# Reading a minibinder interface on ribosomal protein L7ae

The target, 50S ribosomal protein L7ae from Bacillaceae: MTQKQLNLLGLMQRAGRLTTGEELVVKSVQSGKAAAVVLAEDAGDAVKKKVTDKCRYYNVPVVQAGSREDLGAAVGKEMRVTLAILDEGFAKAFLKLSEGQESS

The starting design, a 91-residue minibinder: SDEEDEDELFELMMRTIALADKVLPDDPELIKDIAEVLLKVLQKFPSMSSRKRQKILKILREMISALKKGDPNVRKEMKKYLKKANKKLKQ

Structure prediction before any mutation:
């Protein structure tokens, strides 16, 4: 995950436009509040499958980006396996950065 | 250029929120309001005219200057600048 992506997530957290925690993220997907979901690349396979399947069913974009430590740091926590972005415009801005960063 | 303006915008946004965290640590609601405006600006900036972009960048520079100065009225100044930015977002 790039520093720009981390900084943008941190700004969204300060704006109150992120949800974290597997249960809360899934609830935000089901209720239509989640505009995109971020999964840590090192999240467990079961969590990845569960979250990805929910996002697919509700037609919510999901991207794997960063480590659990990266996502935790963005929201002021130690480790987080997943985040939901709660605004379409902010989600588009984050996803655009992800597309430009596919090479490593 | 448009890409240079977008890079400057991102830098000013990150600096604004970092200074707000340092100068206003006891006002999480104002920090939230600042962050919301910054994100809305980021979303709409690509569709703004060059003139509007420059007005937005000027507002951000003024916010940074006020935060660096740190006068007792800095909270009032931030609220004033947020109103100015929101007005530009609605135009």
């Amino acid at each position: 995950m790039t520093q720009k992506q981390l900084n943008l997530l941190g700004l969204m957290q300060r704006a109150g436009r992120l949800t974290t925690g597997e249960e809360l993220v899934v609830k935000s997907v089901q209720s239509g509040k989640a505009a995109a979901v971020v999964l840590a690349e090192d999240a467990g396979d079961a969590v990845k499958k569960k979250v990805t399947d929910k996002c697919r069913y509700y037609n919510v974009p999901v991207v794997q980006a960063g480590s659990r430590e990266d996502l935790g740091a963005a929201v002021g926590k130690e480790m987080r396996v997943t985040l939901a972005i709660l605004d379409e415009g902010f989600a588009k801005a984050f996803l655009k950065l992800s597309e430009g960063q596919e090479s490593s | 250029s448009d890409e240079e303006d977008e890079d400057e915008l991102f830098e000013l946004m990150m600096r604004t929120i970092a200074l707000a965290d340092k100068v206003l640590p006891d006002d999480p609601e104002l920090i939230k309001d600042i962050a919301e405006v910054l994100l809305k600006v980021l979303q709409k900036f690509p569709s703004m005219s060059s003139r509007k972009r420059q007005k937005i960048l000027k507002i951000l520079r003024e916010m940074i200057s006020a935060l660096k100065k740190g006068d007792p009225n800095v909270r009032k100044e931030m609220k004033k600048y947020l109103k100015k930015a929101n007005k530009k977002l609605k135009q």

The target site combined helical residues, including Lys4, Asn7, Leu8, Leu11, Met12, Arg14, Ala15, Gly89 and Phe90, with loop residues Gly16, Arg17 and Asp87. The binder met it with its first two helices. Binder Ile17, Ala35, Leu38 and Leu39 gathered around target Leu11, while binder Asp7, Asp21 and Glu36 formed salt bridges with target Lys4, Arg14 and Arg17, respectively.

Every structure and outcome here was computed, and no affinity was measured. Each trial was built on and compared with the best design so far, and its substitutions were kept only if the prediction improved.

## Trial 1: L39Y

L39Y — predicted call: much worse. Binder Leu39, on helix 2, had nestled against target Leu11, Met12 and Phe90. With tyrosine, the binder could not be placed with confidence. A larger ring with a polar hydroxyl probably fitted this hydrophobic patch poorly.

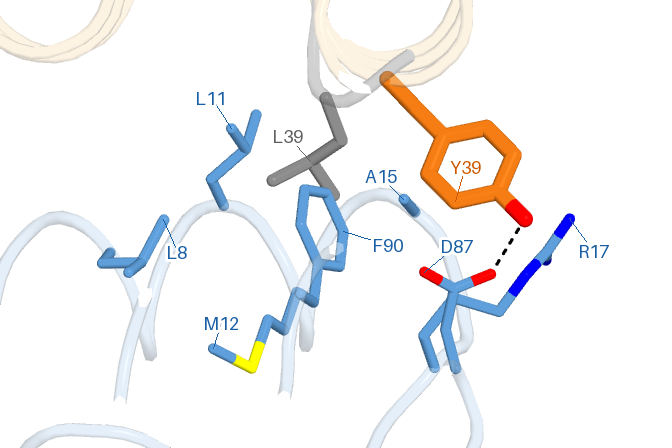
L39Y near target Leu11, Met12 and Phe90, with the old side chain gray, the new one orange and target residues blue. In every panel, a dashed line is a polar contact in that particular model; the text follows the consensus of the predictions, so the two can differ.

## Trial 2: K32R

The thing to know about K32R is that it left the predicted interaction about the same. Lysine and arginine at this helix 2 position both rested against target Ala15. Both are long and positively charged, and the exchange brought no new partner. Lys32 stayed.

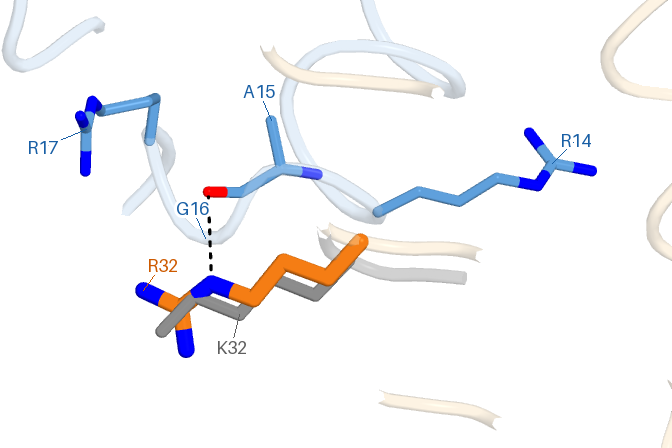
K32R beside target Arg14, Ala15, Gly16 and Arg17.

## Trial 3: F10W+M14T+D21Q

Consider F10W+M14T+D21Q, which worsened predicted binding. On helix 1, binder Phe10 had touched target Lys4 and Asn7, whereas tryptophan reached Lys4, Leu8 and Leu97. Binder Thr14 hydrogen-bonded to target Asn7, where methionine had packed. Binder Gln21 touched and hydrogen-bonded to target Arg14 but gave up the aspartate's salt bridge. Losing that charge pair may have mattered, though no substitution was isolated.

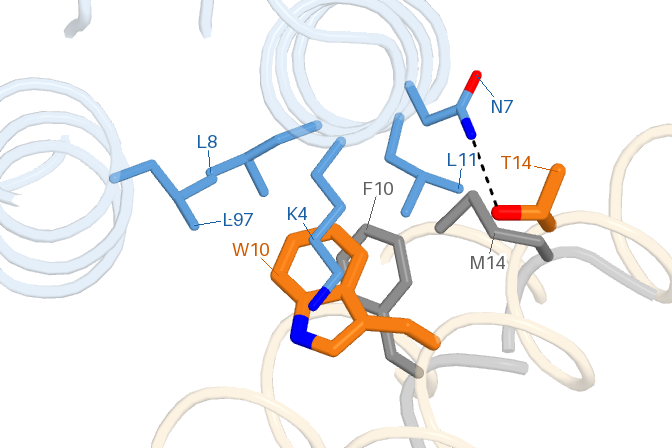
F10W and M14T near target Lys4, Asn7, Leu8 and Leu97.

## Trial 4: F10I

F10I — predicted call: worse. Binder Ile10 met target Ala93 instead of Lys4 and Asn7, and the pose shifted. Binder Asp7 gained a salt bridge to target Lys96, and binder Met13 and Met14 reached target Leu11 and Leu8. However, binder Ile17 lost target Arg14, and binder Lys32 and Glu36 lost target Ala15. Phenylalanine's shape may have helped hold the original alignment.

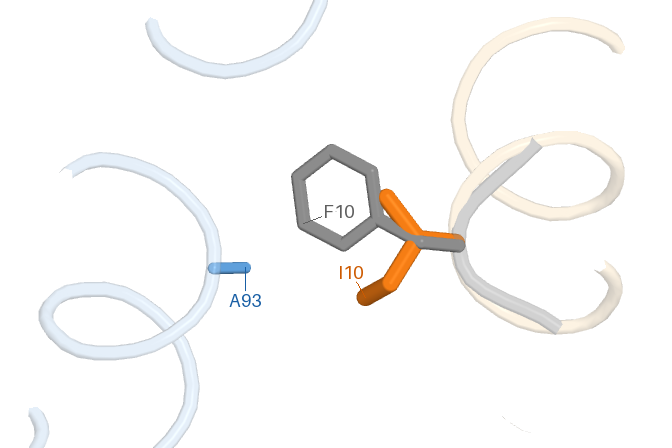
F10I near target Ala93, with the old binder laid onto the new pose.

## Trial 5: F10E+L39D+L42E

F10E+L39D+L42E greatly weakened the predicted interaction, leaving no reliable pose. Three hydrophobic binder side chains became acids, including Leu42, which had touched target Ala93. Carboxylates are costly to take out of water, so they probably suited the nonpolar surface around target Leu11, Phe90 and Ala93 badly.

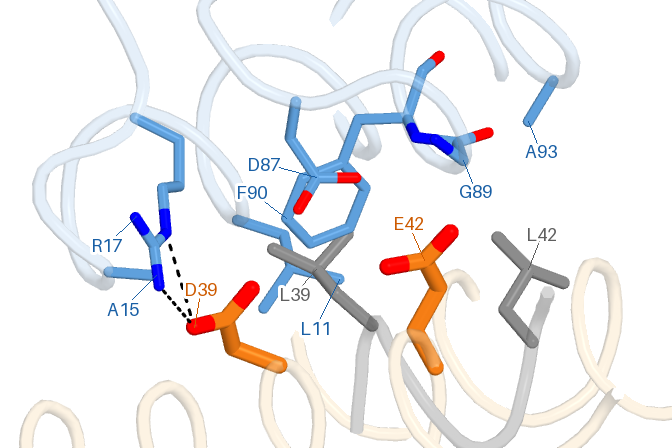
L39D and L42E near target Leu11, Phe90 and Ala93.

## Trial 6: F10L+K32R+L39M

Consider F10L+K32R+L39M, which made predicted binding much worse. Binder Leu10 only grazed target Leu97. Binder Arg32 kept target Ala15 but approached the like-charged target Arg17. Binder Met39 lay against target Asp87 and Phe90, leaving Leu11 and Met12. Elsewhere, binder Met13 gained target Leu11, while binder Leu38 lost it and binder Glu36 lost target Ala15. K32R alone had been neutral, which pointed toward the other substitutions or the combination.

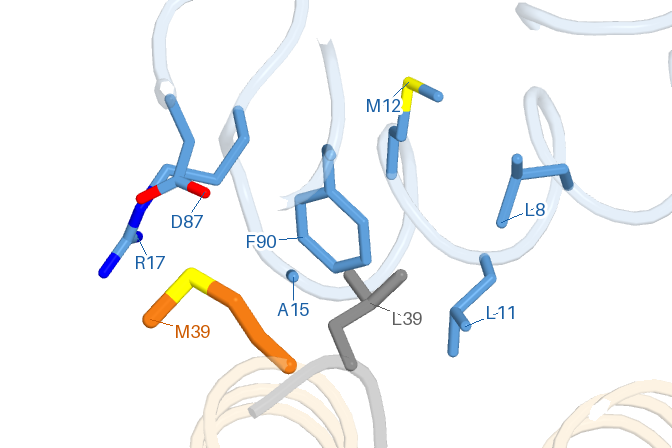
L39M among target Leu11, Met12, Asp87 and Phe90.

## Trial 7: D21E+A35W+E36V

D21E+A35W+E36V — predicted call: much worse. No dependable complex emerged. Binder Ala35 had sat against target Leu11, Arg14 and Ala15, where tryptophan plausibly lacked room. Binder Val36 could not replace glutamate's salt bridge to target Arg17, and D21E lengthened the acid that had paired with target Arg14. Their separate effects were unresolved.

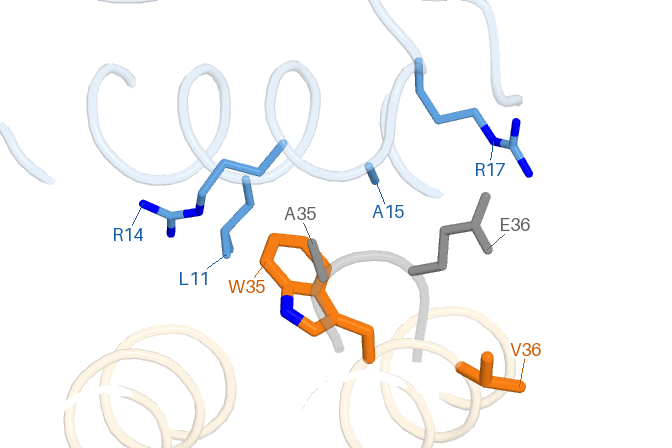
A35W and E36V near target Leu11, Arg14, Ala15 and Arg17.

## Trial 8: D7E+E36N+L39I

The thing to know about D7E+E36N+L39I is that it sharply weakened the modelled interaction. Binder Glu7 found no stable partner, whereas aspartate had paired with target Lys4. Binder Asn36 still touched target Ala15 and hydrogen-bonded to its backbone and to target Arg17, but the salt bridge was gone. Binder Ile39 kept target Leu11 and Phe90 and lost Met12. The new hydrogen bonds apparently did not offset these losses.

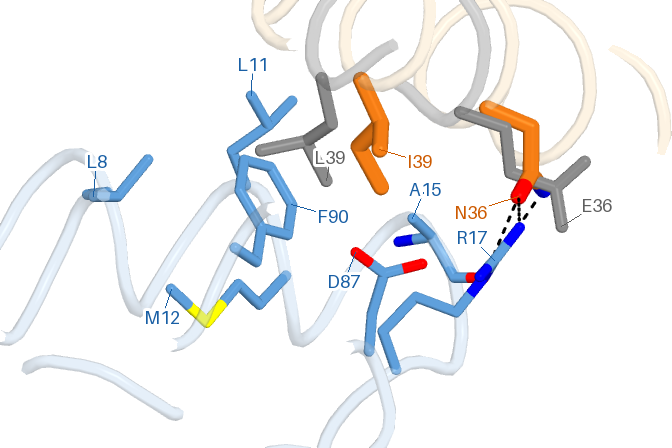
L39I and E36N near target Leu11, Met12, Ala15, Arg17 and Phe90.

## Trial 9: M14T+K32W+E36I

With M14T+K32W+E36I, predicted binding fell steeply and the binder's placement became uncertain. The substitutions shortened the binder side chain facing target Asn7, put a bulky ring at the position beside target Ala15, and removed the acid paired with target Arg17. Any of these could have contributed. The starting design remained the best design so far.

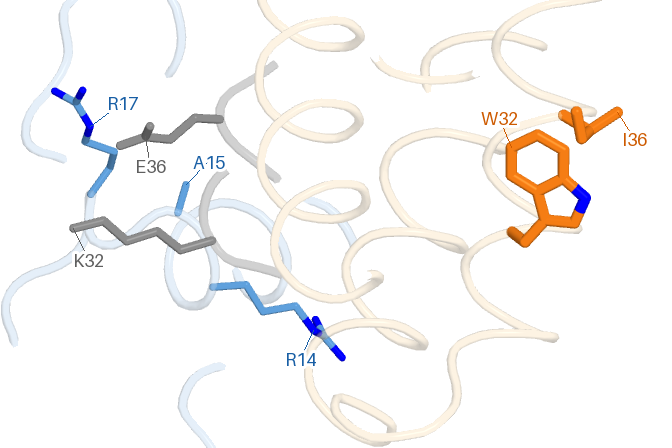
E36I and K32W near target Arg14, Ala15 and Arg17, with the variant laid onto the earlier design's pose.

## Trial 10: F10A+I17L+L39A

F10A+I17L+L39A — predicted call: much worse. There was no trustworthy pose to inspect. Alanine removed most of binder Phe10 and Leu39, while I17L reshaped the helix 1 residue that had touched target Leu11 and Arg14. Too little side chain may have remained to cover the target's hydrophobic surface.

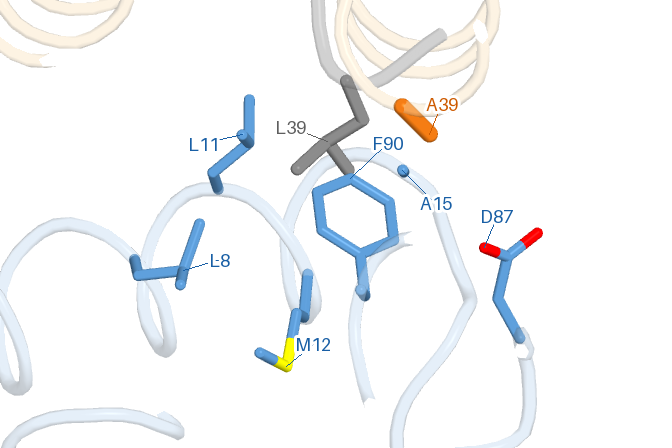
L39A near target Leu11, Met12 and Phe90.

## Trial 11: M14L

The thing to know about M14L is that it weakened the predicted interaction. Binder Leu14 touched target Asn7, just as methionine had, but binder Leu38 lost its contact with target Leu11. The branched side chain may have disturbed neighboring packing, although the contacts offered no clear explanation.

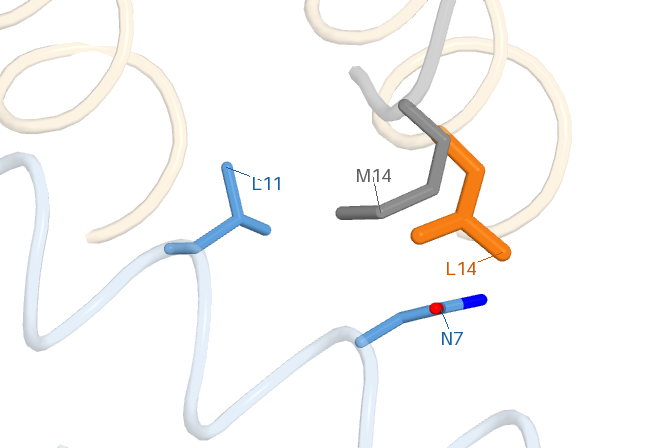
M14L beside target Asn7 and Leu11.

## Trial 12: I17M+K40R+I56V

Consider I17M+K40R+I56V, which improved predicted binding. Binder Met17 kept isoleucine's contacts with target Leu11 and Arg14, and position 56, on helix 3, had no lasting target contact before or after. On helix 2, binder Lys40 had merely brushed target Phe90. Arginine lay against that ring and formed a salt bridge with target Asp87, despite nearing the positive target Arg17.

Binder Glu36 lost target Ala15, and binder Leu38 slipped to a faint contact with target Leu11. All three substitutions were carried forward as the best design so far, with their individual contributions still open.

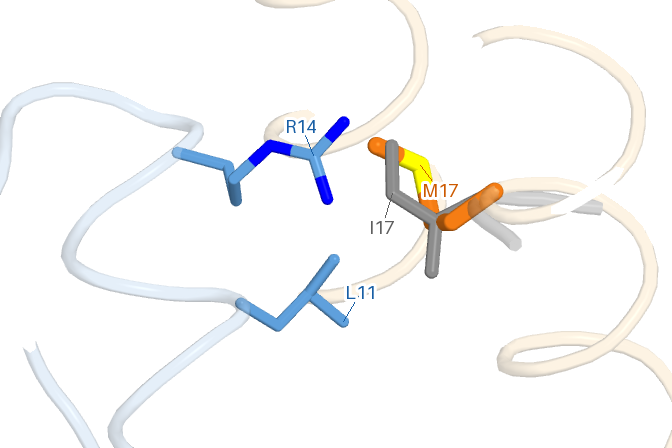
I17M against target Leu11 and Arg14.

## Trial 13: R40K

R40K — predicted call: much worse. Restoring binder Lys40 removed the salt bridge to target Asp87 and left only a glancing contact with Phe90. Because Met17 and Val56 remained, this trial isolated the value of Arg40 in that design. Positive charge alone was insufficient; arginine's longer reach and flat guanidinium group probably let it engage both acid and ring. Arg40 stayed.

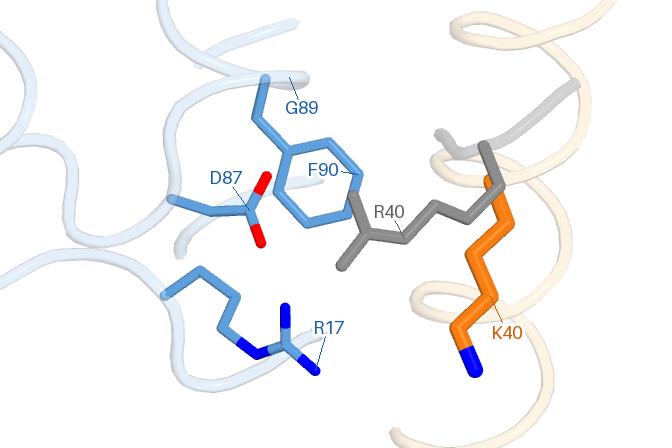
R40K near target Arg17, Asp87 and Phe90.

## Trial 14: A35L+L38R+R40F

A35L+L38R+R40F greatly weakened the predicted interaction, and the binder found no convincing position. Binder Leu35 added bulk where alanine had fitted against target Leu11, Arg14 and Ala15. L38R put a charge at the position skimming target Leu11, and binder Phe40 could not form a salt bridge with target Asp87. Each was a plausible liability.

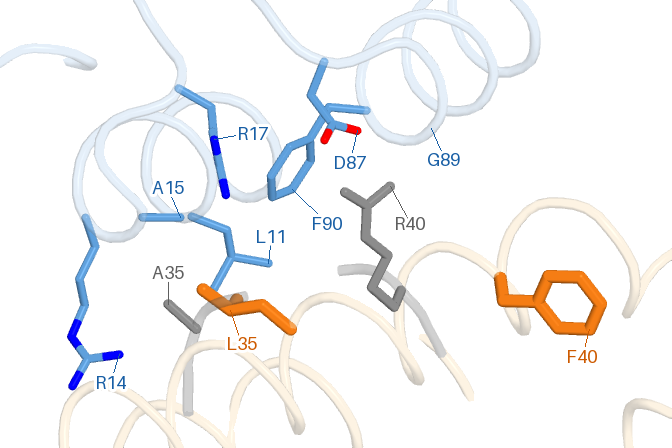
A35L and R40F near target Leu11, Arg14, Ala15, Asp87 and Phe90.

## Trial 15: F10L+D21E+L42P

Consider F10L+D21E+L42P, which made predicted binding much worse. In the best design so far, binder Phe10 touched target Lys4, binder Asp21 paired with target Arg14, and binder Leu42 now rested against target Leu8. The variant gave no reliable arrangement. Proline lacks a backbone amide hydrogen and may have distorted helix 2, though the other changes could also have contributed.

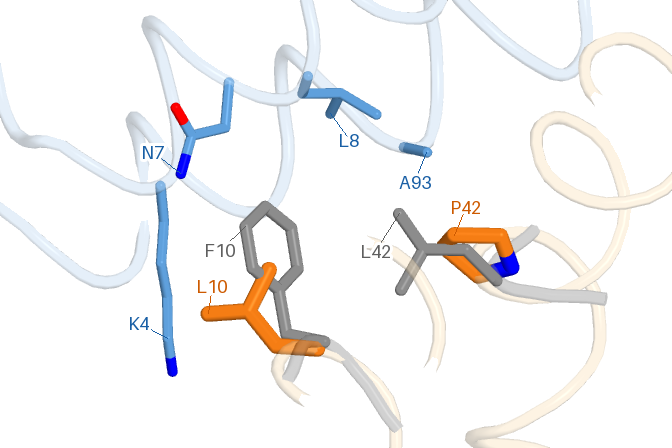
F10L and L42P near target Lys4, Asn7, Leu8 and Ala93, with the variant laid onto the earlier design's pose.

## Trial 16: F10A+K32T+Q43L

F10A+K32T+Q43L — predicted call: much worse. The complex could not be modelled confidently. Binder Phe10 and Lys32, which had touched target Lys4 and Ala15, both became shorter, while binder Gln43, beside target Gly89, became nonpolar. The shortening may have cost packing, but this combination could not show how Leu43 would fare alone.

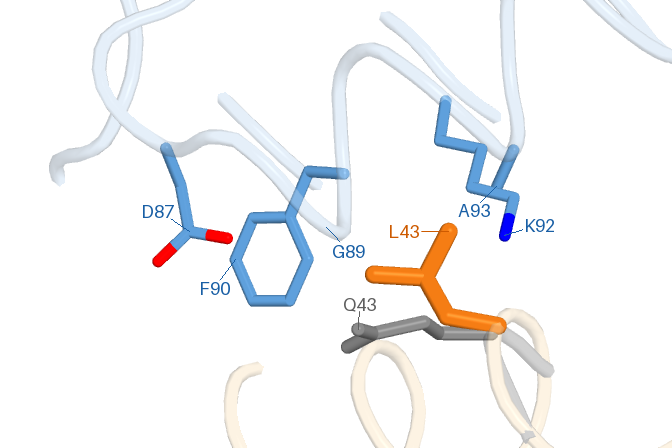
Q43L near target Gly89, Phe90 and Ala93, with the variant laid onto the earlier design's pose.

## Trial 17: Q43V

The thing to know about Q43V is that it strengthened the predicted interaction. Binder Gln43, on helix 2, had touched target Gly89; valine kept that contact and added Phe90. Glycine's lack of a side chain allows a close approach, and compact, nonpolar valine probably suited the neighboring ring better than an amide did. Val43 joined the best design so far.

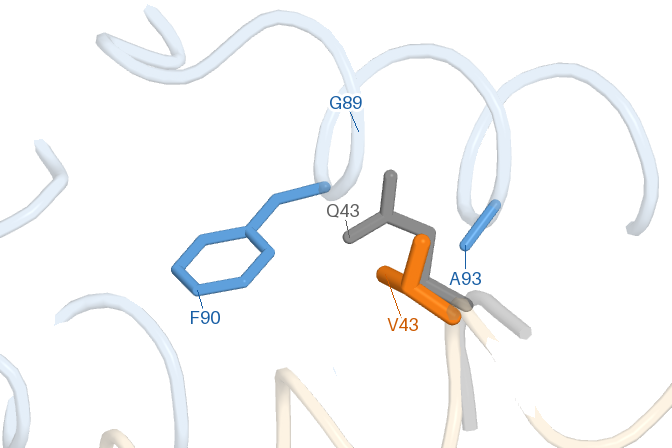
Q43V beside target Gly89, Phe90 and Ala93.

## Trial 18: D7N+E36D+R40K

Consider D7N+E36D+R40K, which worsened predicted binding. Binder Asn7 held target Lys4 by a hydrogen bond in place of a salt bridge, while binder Asp36 preserved the charge pair with target Arg17. Binder Lys40 lay against target Phe90 but lost Asp87. That loss echoed trial 13, though the decline was smaller and could not be assigned to one substitution.

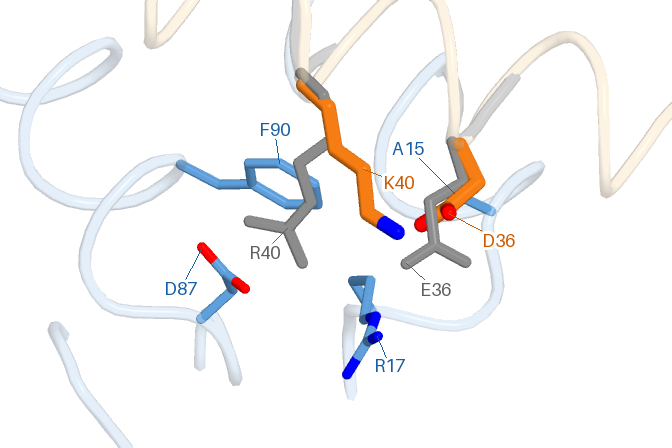
R40K and E36D near target Arg17, Asp87 and Phe90.

## Trial 19: L39I

L39I — predicted call: worse. Binder Ile39 touched target Leu11, Met12 and Phe90, as leucine had, so the contacts did not explain the decline. Isoleucine branches closer to the backbone and may have fitted the patch or the helix less comfortably. Leu39 stayed.

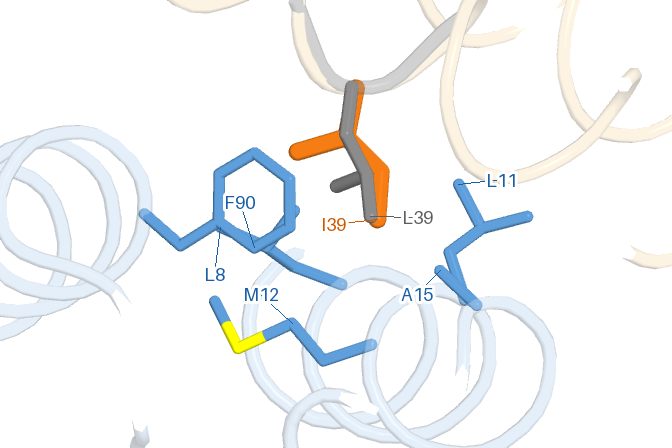
L39I among target Leu11, Met12 and Phe90.

## The resulting design

The best design overall came from trial 17 and carried I17M+K40R+Q43V+I56V. Its modelled interface was confident, and it was predicted to bind much better than the starting design.

Its sequence: SDEEDEDELFELMMRTMALADKVLPDDPELIKDIAEVLLRVLVKFPSMSSRKRQKVLKILREMISALKKGDPNVRKEMKKYLKKANKKLKQ

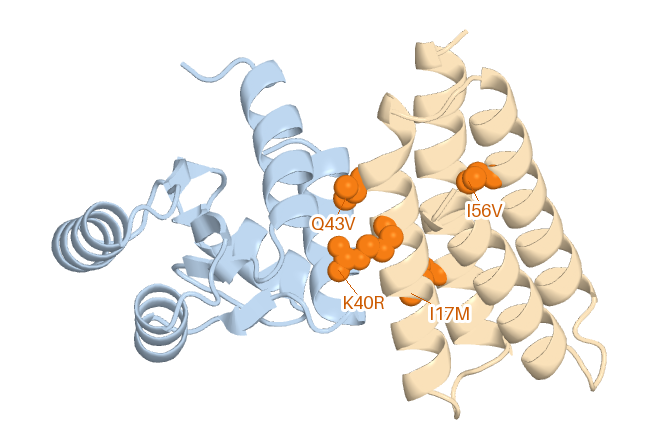
The whole final complex, with the target pale blue, the binder pale orange and side chains that differ from the start as orange spheres.

## What this target wants from a binder

The predictions favored a closely fitted hydrophobic center on binder helix 2: Leu39 against target Leu11, Met12 and Phe90, and Val43 against target Gly89 and Phe90. Beside them, they favored binder Arg40, which reached both target Asp87 and Phe90. On helix 1, Phe10 by target Lys4 and Met14 by target Asn7 each fared better than the single replacement tried.

Less direct evidence supported a small binder Ala35 against target Leu11, Arg14 and Ala15, a nonpolar Leu42 by target Leu8, and acids at binder positions 7, 21 and 36 facing target Lys4, Arg14 and Arg17. These positions changed only in combinations. Binder position 17 covered target Leu11 and Arg14 with either isoleucine or methionine, and position 32 accepted lysine or arginine. Neither Met17 nor Val56 had a demonstrated benefit of its own.

The predictions disfavored combinations that put charges into the hydrophobic center, bulk at binder position 35 or proline in helix 2, and those that traded salt bridges for neutral hydrogen bonds. Even conservative exchanges at binder positions 14, 39 and 40 lowered predicted binding, suggesting that side-chain shape mattered here as well as chemical class.